The surface covered by the binder was largely helical, mixing hydrophobic side chains with charged ones, and was bordered by a short loop and by strand residues. It belonged to the putative Se/S carrier protein-like domain-containing protein of a Coriobacteriales bacterium. All structures and outcomes described here came from computational predictions judged at the interface, not from measurement.

Target sequence: MTNFYVLFESHTYGMALYRYCRDRNICVRISPTPRAASVCCGMSLLVSPEDIEAVRKCIEESGIAVLKVVELPQQINPKRDIYC

Starting antibody Fv: VH: EVQLQESGPSLVKPSQTLSLTCSVTGDSVTSALWSWIRKFPGNKLEYMGYIFYDGSTEYHPSLKSRISITRDTSKNQYYLQLNSVTTEDTATYYCARDGSDYWGQGTSVTVSS VL: DIVLTQSPATLSVTPGDSVSLSCRASQSVSSILHWYQQKSHESPRLLIKYASESVSGIPSRFSGSGSGTDFTLSINSVETEDFGMYFCQQDLSSPWTFGGGTKLEIK

Computed backbone of the complex, before any changes:
Amino acid sequence: MTNFYVLFESHTYGMALYRYCRDRNICVRISPTPRAASVCCGMSLLVSPEDIEAVRKCIEESGIAVLKVVELPQQINPKRDIYC
Amino acid sequence: EVQLQESGPSLVKPSQTLSLTCSVTGDSVTSALWSWIRKFPGNKLEYMGYIFYDGSTEYHPSLKSRISITRDTSKNQYYLQLNSVTTEDTATYYCARDGSDYWGQGTSVTVSS
Amino acid sequence: DIVLTQSPATLSVTPGDSVSLSCRASQSVSSILHWYQQKSHESPRLLIKYASESVSGIPSRFSGSGSGTDFTLSINSVETEDFGMYFCQQDLSSPWTFGGGTKLEIK
Repeated sequence: MTNFYVLFESHTYGMALYRYCRDRNICVRISPTPRAASVCCGMSLLVSPEDIEAVRKCIEESGIAVLKVVELPQQINPKRDIYC
Repeated sequence: EVQLQESGPSLVKPSQTLSLTCSVTGDSVTSALWSWIRKFPGNKLEYMGYIFYDGSTEYHPSLKSRISITRDTSKNQYYLQLNSVTTEDTATYYCARDGSDYWGQGTSVTVSS
Repeated sequence: DIVLTQSPATLSVTPGDSVSLSCRASQSVSSILHWYQQKSHESPRLLIKYASESVSGIPSRFSGSGSGTDFTLSINSVETEDFGMYFCQQDLSSPWTFGGGTKLEIK
């Protein structure tokens, strides 16, 4: 089982996309950037496989800068995902 | 429904610290980001800073040497402290959720001797 | 900082007129621009989000358009309750900023 992480250069871009998706009732969760992703911003958006296609469309529509989207094995503390 | 209410003094003397409280109901201060906004005489609006879900903060560059935003999750409140105020800090102060889909009523603060 | 320049500063109209308010950004904000109304002694009220998206509870006479750097708020057939201040706001890039406002007043 895997999840997706949307990665950003800055906290500001991450929050912008978070709000954009939330306003469209698309489930995204704020998450610490996984160690495996090796980027400078400590914030990422955690996205389930069911929702990643919708989130990719939000990225395209909004024009919000995203470093990359990575797919990783599900992490050990899924309760952090309750804010959807 | 989400509700925000500002509280604090309406008059502060120059060089003192302005301290305001935002009381939040209908949502958790840990579930989104929360901001302080002020409106100057003459109708100019300025974001002062934000506190994020994890308690980290980001401040307007012009204020970062004298501003502090904190929270108390057990009271579901967040706070503004603005040090060394001058008459130019006279404004109406608002708390708001996420960039501004919910606003408090605002509290008028005058900085005067 | 992204500067949002609103024009005109004041717009005097008769109820029933249709008007357009301008907001210009110093650099692109994509569609991450919102419009607010603020009447005397009230908190700002969100009118339009993401440049052109309607907001529940807002009369349909309010509409928005634009992307990138040039944005317009349109009010078809202004009503007396529409008089007040209008602000554009971007929250794409920190620090988040508001425009200087347009005052809509009765002629």

Residues are numbered sequentially along each chain. Binder residues are marked HC (heavy chain) or LC (light chain), and unmarked residues are the target's. Each trial was compared with the template, the best design at that point.

In the first trial, the predicted effect of replacing HC Phe52 with His and LC Ile32 with Trp was strongly detrimental. HC Phe52 had packed against His11 and Met15, and LC Ile32 against Tyr20 and Ile64. The variant could not be placed reliably, so either the more polar imidazole or the bulky indole may have been responsible.

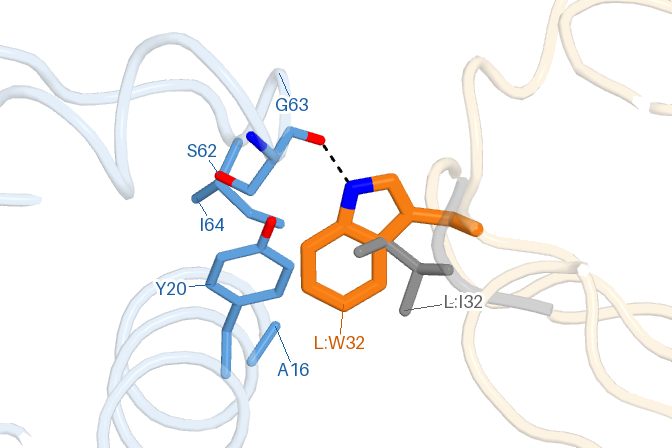
LC Ile32 to Trp beside Tyr20 and Ile64, with the old side chain in gray, the new one in orange and target residues in blue. Here and below, any dashes link polar atoms that lie close in one sampled model; some don't hold up in repeat predictions, and the text doesn't count them.

With HC Asp98 changed to Asn and LC Tyr50 to Leu, expected affinity was much lower. The aspartate had lain against Arg19 and formed a salt bridge with Arg22, while the tyrosine had covered Tyr20 and hydrogen-bonded to Asp23. No dependable pose emerged, plausibly because a charge and an aromatic ring were removed together.

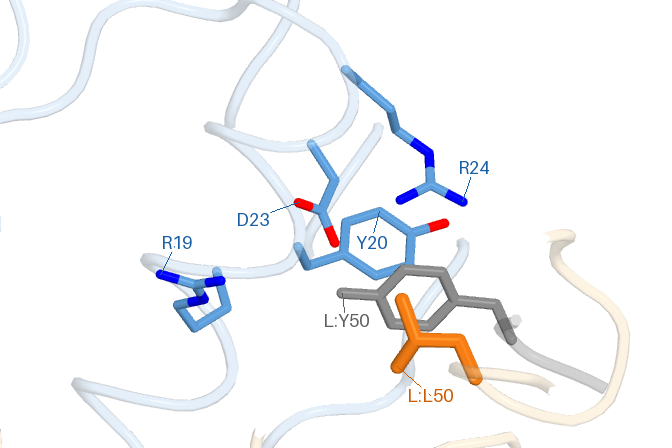
LC Tyr50 to Leu near Arg19, Tyr20 and Asp23.

When introduced together, HC Leu33 to Met and LC Ser30 to Gly improved modelled binding, and this variant became the template. The methionine packed against Met15, as the leucine had. The glycine gave up a hydrogen bond to the Ser62 backbone and only grazed Ser62 and Gly63. These contacts did not explain the gain.

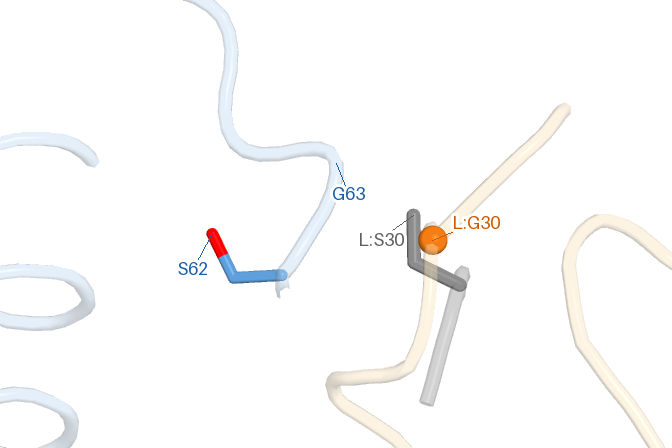
LC Ser30 to Gly beside Ser62 and Gly63.

The mutant LC Ser93 to Ala was predicted to be affinity-enhancing and was carried forward. Both side chains made only marginal contact with Thr12 and Tyr13. The replacement alone accounted for the gain, perhaps by removing a hydroxyl that had no good partner.

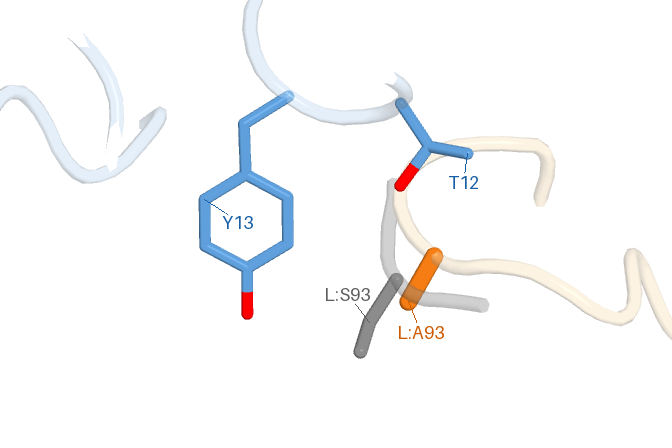
LC Ser93 to Ala near Thr12 and Tyr13.

The computed effect of LC Ser31 to Ala, LC Tyr50 to Phe and LC Trp96 to Phe was favorable, and all three entered the template. LC Ala31 lost the serine's hydrogen bonding to the Glu61 and Ser62 backbone, but retained packing and a main-chain hydrogen bond with Ser62. LC Phe50 lacked the bond to Asp23, yet its ring lay against Arg19 as well as Tyr20 and Asp23. LC Phe96 contacted Thr12 instead of Arg19. Meanwhile, LC Lys49 gained a salt bridge with Asp23, possibly compensating for the missing hydroxyl, although LC Glu53 also came near that like charge. No single replacement could be credited.

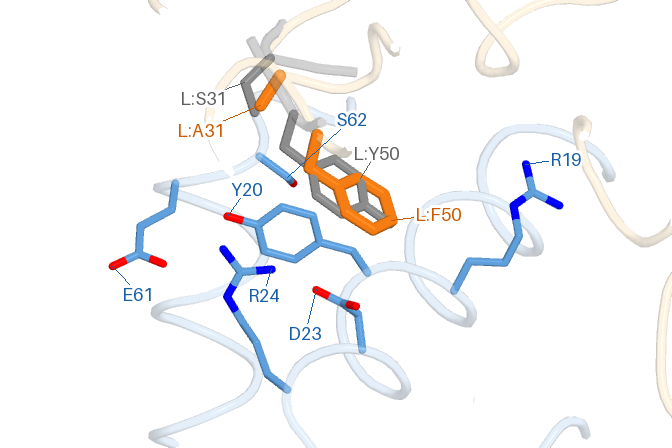
LC Tyr50 to Phe and LC Ser31 to Ala, with Arg19, Tyr20, Asp23, Glu61 and Ser62.

Once LC Leu92 was replaced with Gly, predicted affinity fell sharply. The leucine had packed against Tyr13 and Ile64 while its backbone hydrogen-bonded to Thr12, and without it no reliable pose was found. Glycine probably left this hydrophobic patch uncovered and may have loosened the loop.

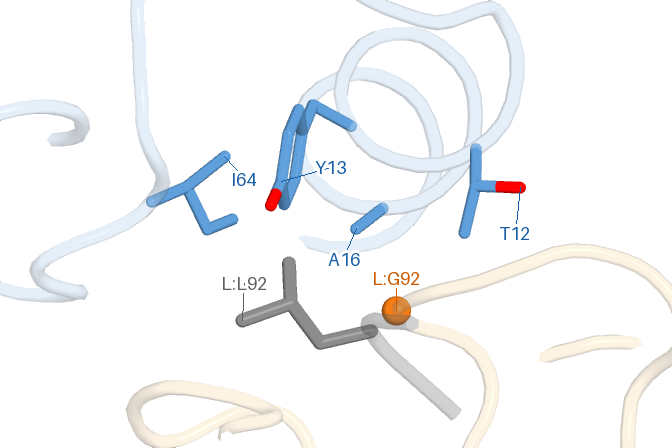
LC Leu92 to Gly among Thr12, Tyr13 and Ile64.

Introducing HC Ser31 to Thr, HC Phe52 to His and HC Glu58 to Arg impaired modelled binding. The threonine lost a faint contact with Tyr83, the histidine still met His11 and Met15, and the arginine remained as peripheral to His11 and Thr12 as the glutamate had been. Elsewhere, HC Tyr53 stopped packing against Met15 and HC Asp98 against Arg19, which suggested a looser fit of the heavy chain.

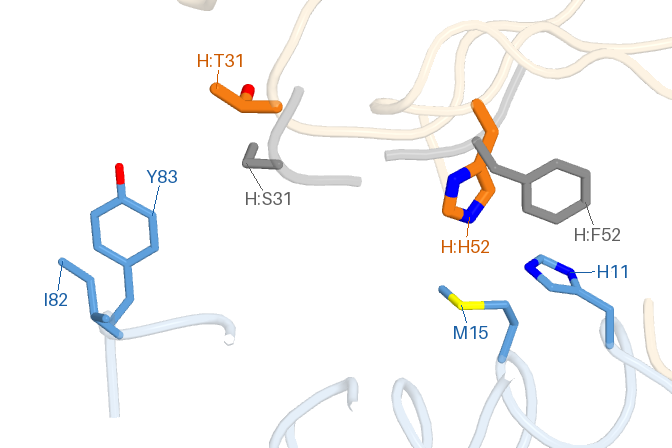
HC Phe52 to His and HC Ser31 to Thr, with His11, Met15 and Tyr83.

The mutant combining HC Asp98 to Phe with LC Leu92 to Phe was predicted to be strongly affinity-reducing. Its placement was uncertain. The first replacement removed the charge that paired with Arg22, and the second may have crowded Tyr13 and Ile64 with a rigid ring.

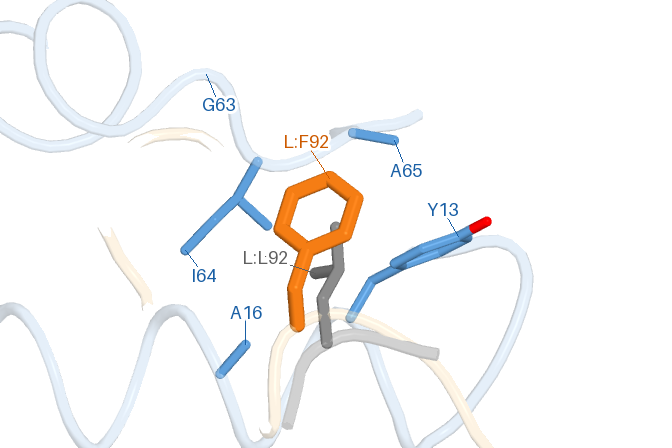
LC Leu92 to Phe near Tyr13 and Ile64.

The predicted effect of HC Met33 to Leu, HC Glu58 to Lys and LC Leu92 to Phe was highly unfavorable. No convincing complex was obtained. Both HC positions had been only lightly engaged, and leucine had been accommodated at HC 33 in the starting design, so suspicion fell on the ring at LC 92.

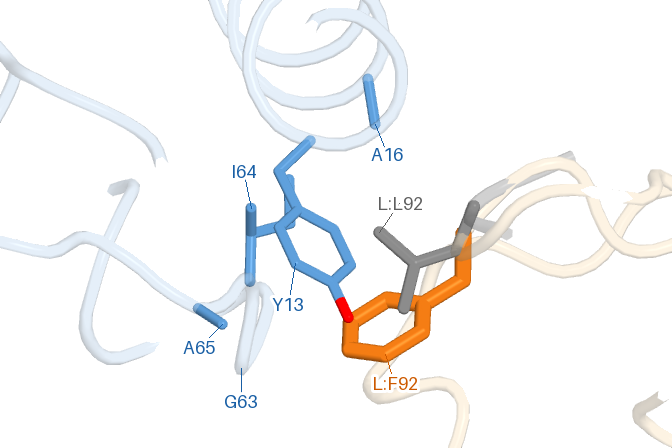
LC Leu92 to Phe with Tyr13, Ala16 and Ile64.

With both HC Asp98 and LC Asp91 changed to Tyr, expected affinity was far lower. The salt bridges to Arg22 and Arg19 disappeared, as did the backbone hydrogen bond from LC 91 to Arg19. HC Tyr98 lay against Met15 instead, and LC Tyr91 merely brushed Thr12 and Ala16. New heavy-chain contacts with His11 and Met15 apparently could not make up for leaving the arginines without their acidic partners.

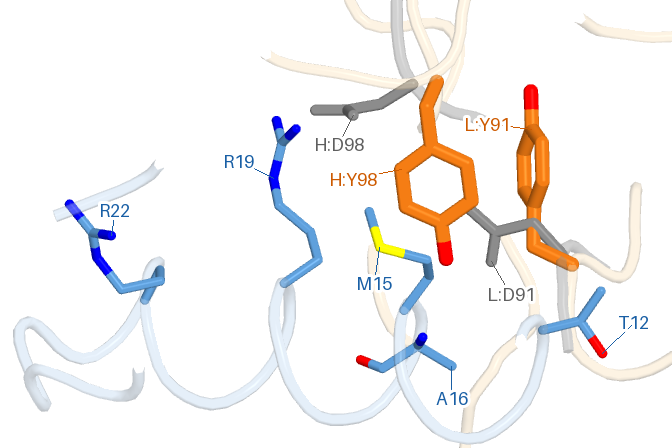
HC Asp98 to Tyr and LC Asp91 to Tyr, with Met15, Arg19 and Arg22.

HC Ala32 to Gly and LC Val29 to Thr had essentially no effect on modelled binding, and the template was retained. The first exchanged a slight contact with Tyr83 for one with Met15, and the second stayed at the margin of Ser62. HC Met33 packed more closely against Met15, without evident benefit.

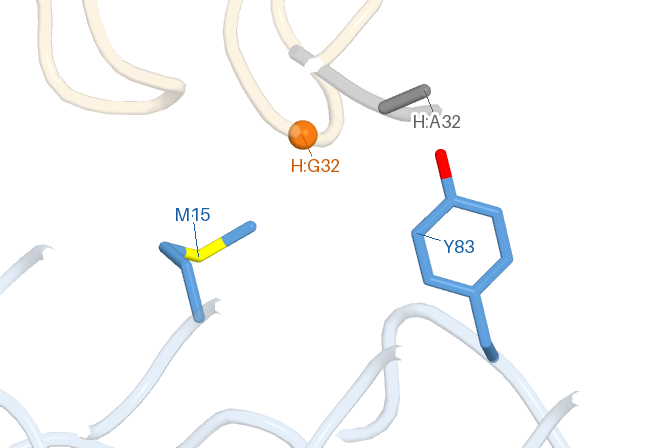
HC Ala32 to Gly near Met15 and Tyr83.

The mutant bearing HC Gly99 to Trp, LC Ile32 to Met and LC Leu92 to Phe was predicted to lose much of its affinity. It yielded no trustworthy pose. An indole had been added near Arg19, where glycine took almost no room, and both LC side chains that met Ile64 had been reshaped. Any of these changes could have spoiled the fit.

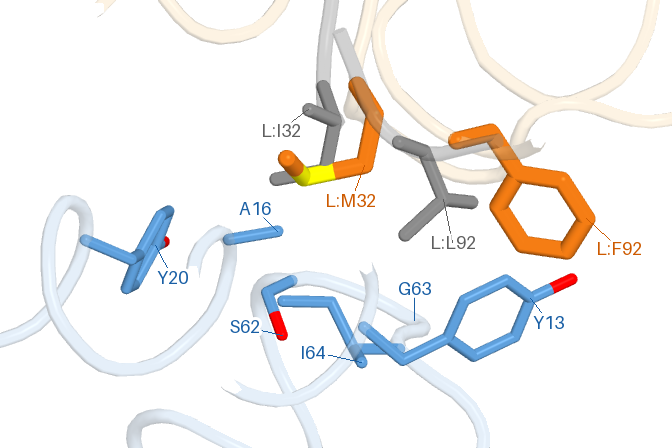
LC Leu92 to Phe and LC Ile32 to Met near Tyr13, Tyr20 and Ile64, with the variant laid onto the earlier design's pose.

The computed effect of HC Tyr53 to Phe and LC Ile32 to Leu was severely detrimental. HC Phe53 kept Ile30 but traded Met15 for Met43, while LC Leu32 reached Tyr20 in addition to Ile64. Despite new heavy-chain contacts with His11, Thr12 and Met15, LC Ala31 lost its hold on Ser62 and LC Asp91 its backbone bond to Arg19. These conservative replacements seemed to have shifted the light chain off its main-chain anchors.

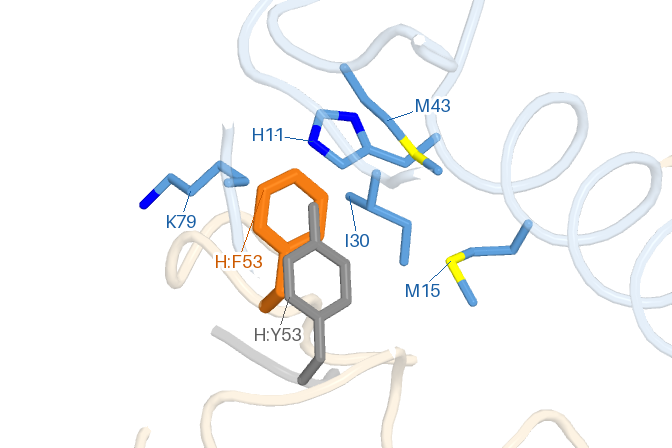
HC Tyr53 to Phe among Met15, Ile30 and Met43.

Once HC Phe52 and HC Gly99 were both replaced with Arg, predicted affinity dropped steeply. HC Arg52 retained Met15 but not His11, and HC Arg99 placed a positive charge close to Arg19, probably causing repulsion. HC Met33 gained packing against Arg19, but HC Asp98 lost it, and LC Leu92 and LC Phe96 lost their contacts with Thr12.

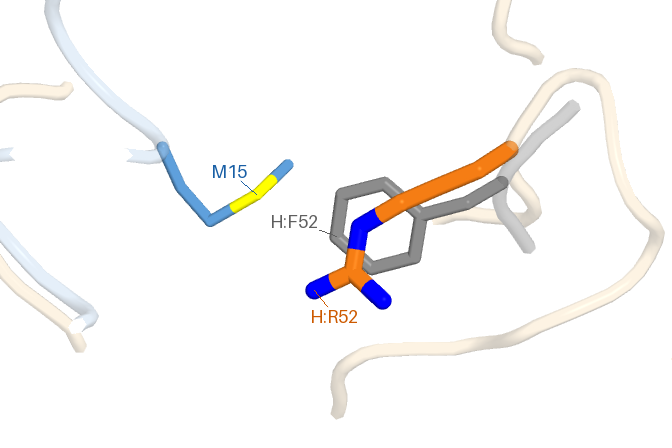
HC Phe52 to Arg beside Met15, with the old binder laid onto the new pose.

When introduced into the template, HC Ser31 to Asn and LC Lys49 to Leu greatly impaired modelled binding. The variant had no well-defined pose. The serine had only skimmed Tyr83, whereas the framework lysine had formed a salt bridge with Asp23, making the loss of its charge the likelier cause.

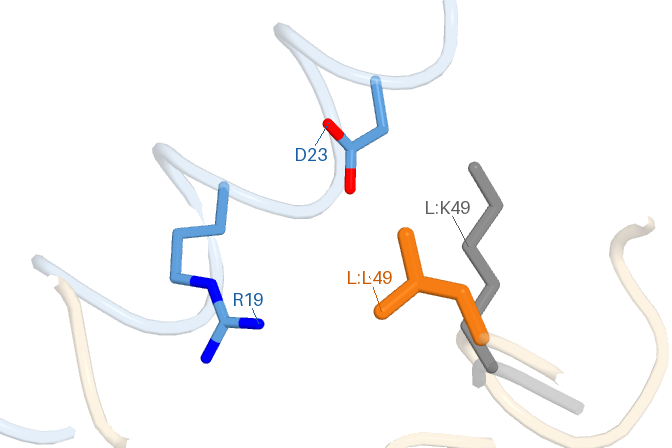
LC Lys49 to Leu near Arg19 and Asp23.

The mutant with LC Gly30 to Asp, LC Ile32 to Leu and LC Phe50 to Leu was classed by prediction as strongly affinity-reducing. It could not be positioned with confidence. The replacements added a charge near Ser62 and Gly63, altered the branching against Ile64 and removed the ring spanning Arg19, Tyr20 and Asp23, and their effects could not be separated.

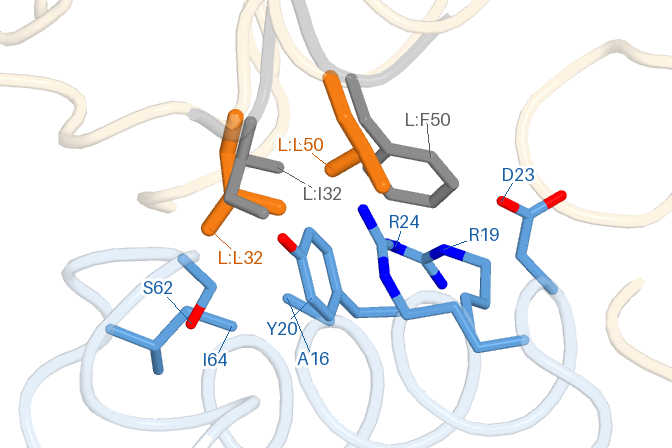
LC Ile32 to Leu and LC Phe50 to Leu near Arg19, Tyr20, Asp23 and Ile64, with the variant laid onto the earlier design's pose.

The predicted effect of HC Met33 to Trp, HC Gly99 to Val and LC Leu92 to Ile was detrimental. LC Ile92 preserved the leucine's contacts, and HC Val99 remained marginal to Arg19. HC Trp33 packed against Met15, Tyr18 and Arg19, more extensively than the methionine, but HC Tyr53 lost Met15. The indole may have displaced an existing contact in making its own.

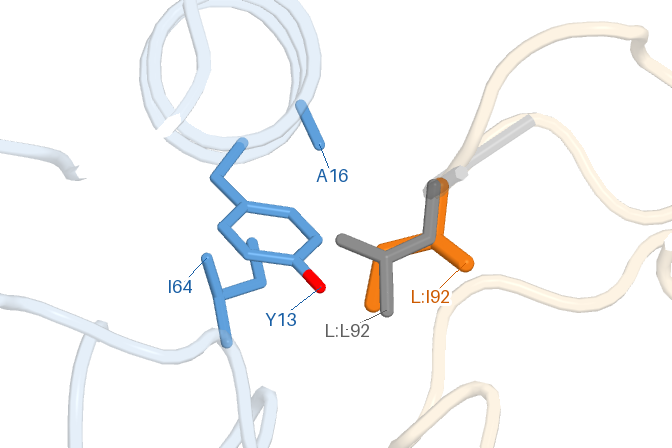
LC Leu92 to Ile with Tyr13, Ala16 and Ile64.

The best design overall was therefore the template from the fifth trial, carrying HC Met33 and LC Gly30, Ala31, Phe50, Ala93 and Phe96. Its interface was modelled with confidence, and its predicted binding was far better than that of the starting design.

Final sequence: VH: EVQLQESGPSLVKPSQTLSLTCSVTGDSVTSAMWSWIRKFPGNKLEYMGYIFYDGSTEYHPSLKSRISITRDTSKNQYYLQLNSVTTEDTATYYCARDGSDYWGQGTSVTVSS VL: DIVLTQSPATLSVTPGDSVSLSCRASQSVGAILHWYQQKSHESPRLLIKFASESVSGIPSRFSGSGSGTDFTLSINSVETEDFGMYFCQQDLASPFTFGGGTKLEIK

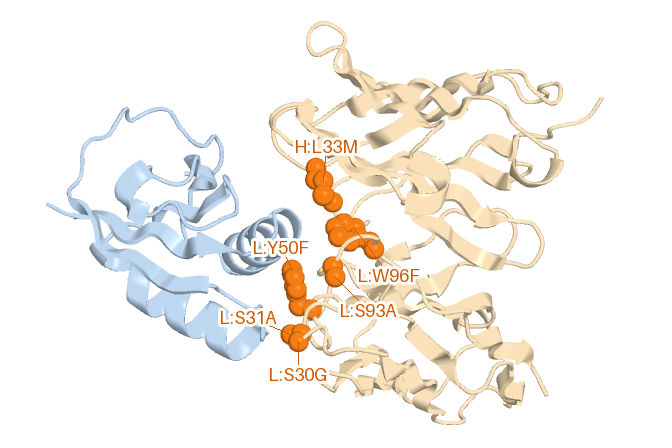
The whole final complex, with the target in pale blue, the binder in pale orange and the side chains that differ from the start as orange spheres.

Taken together, the predictions favored complementary charges along the helix: aspartates at LC 91 and HC 98 for Arg19 and Arg22, lysine at LC 49 for Asp23, and glutamate at LC 53 for Arg24. Around these they favored aromatic rings at HC 52 and HC 53 over His11, Met15 and Ile30, at LC 50 over Tyr20, and at LC 96 against Thr12. The Tyr13 and Ile64 patch was best served by leucine at LC 92 and isoleucine at LC 32, while small residues suited LC 30, 31 and 93, with the LC 31 backbone bonded to Ser62. The predictions disfavored removing the paired charges, placing a positive charge beside Arg19, enlarging HC 99, reshaping LC 32, and putting glycine or phenylalanine at LC 92. Of these liabilities, only glycine at LC 92 was tested alone, and the others were inferred from combined replacements.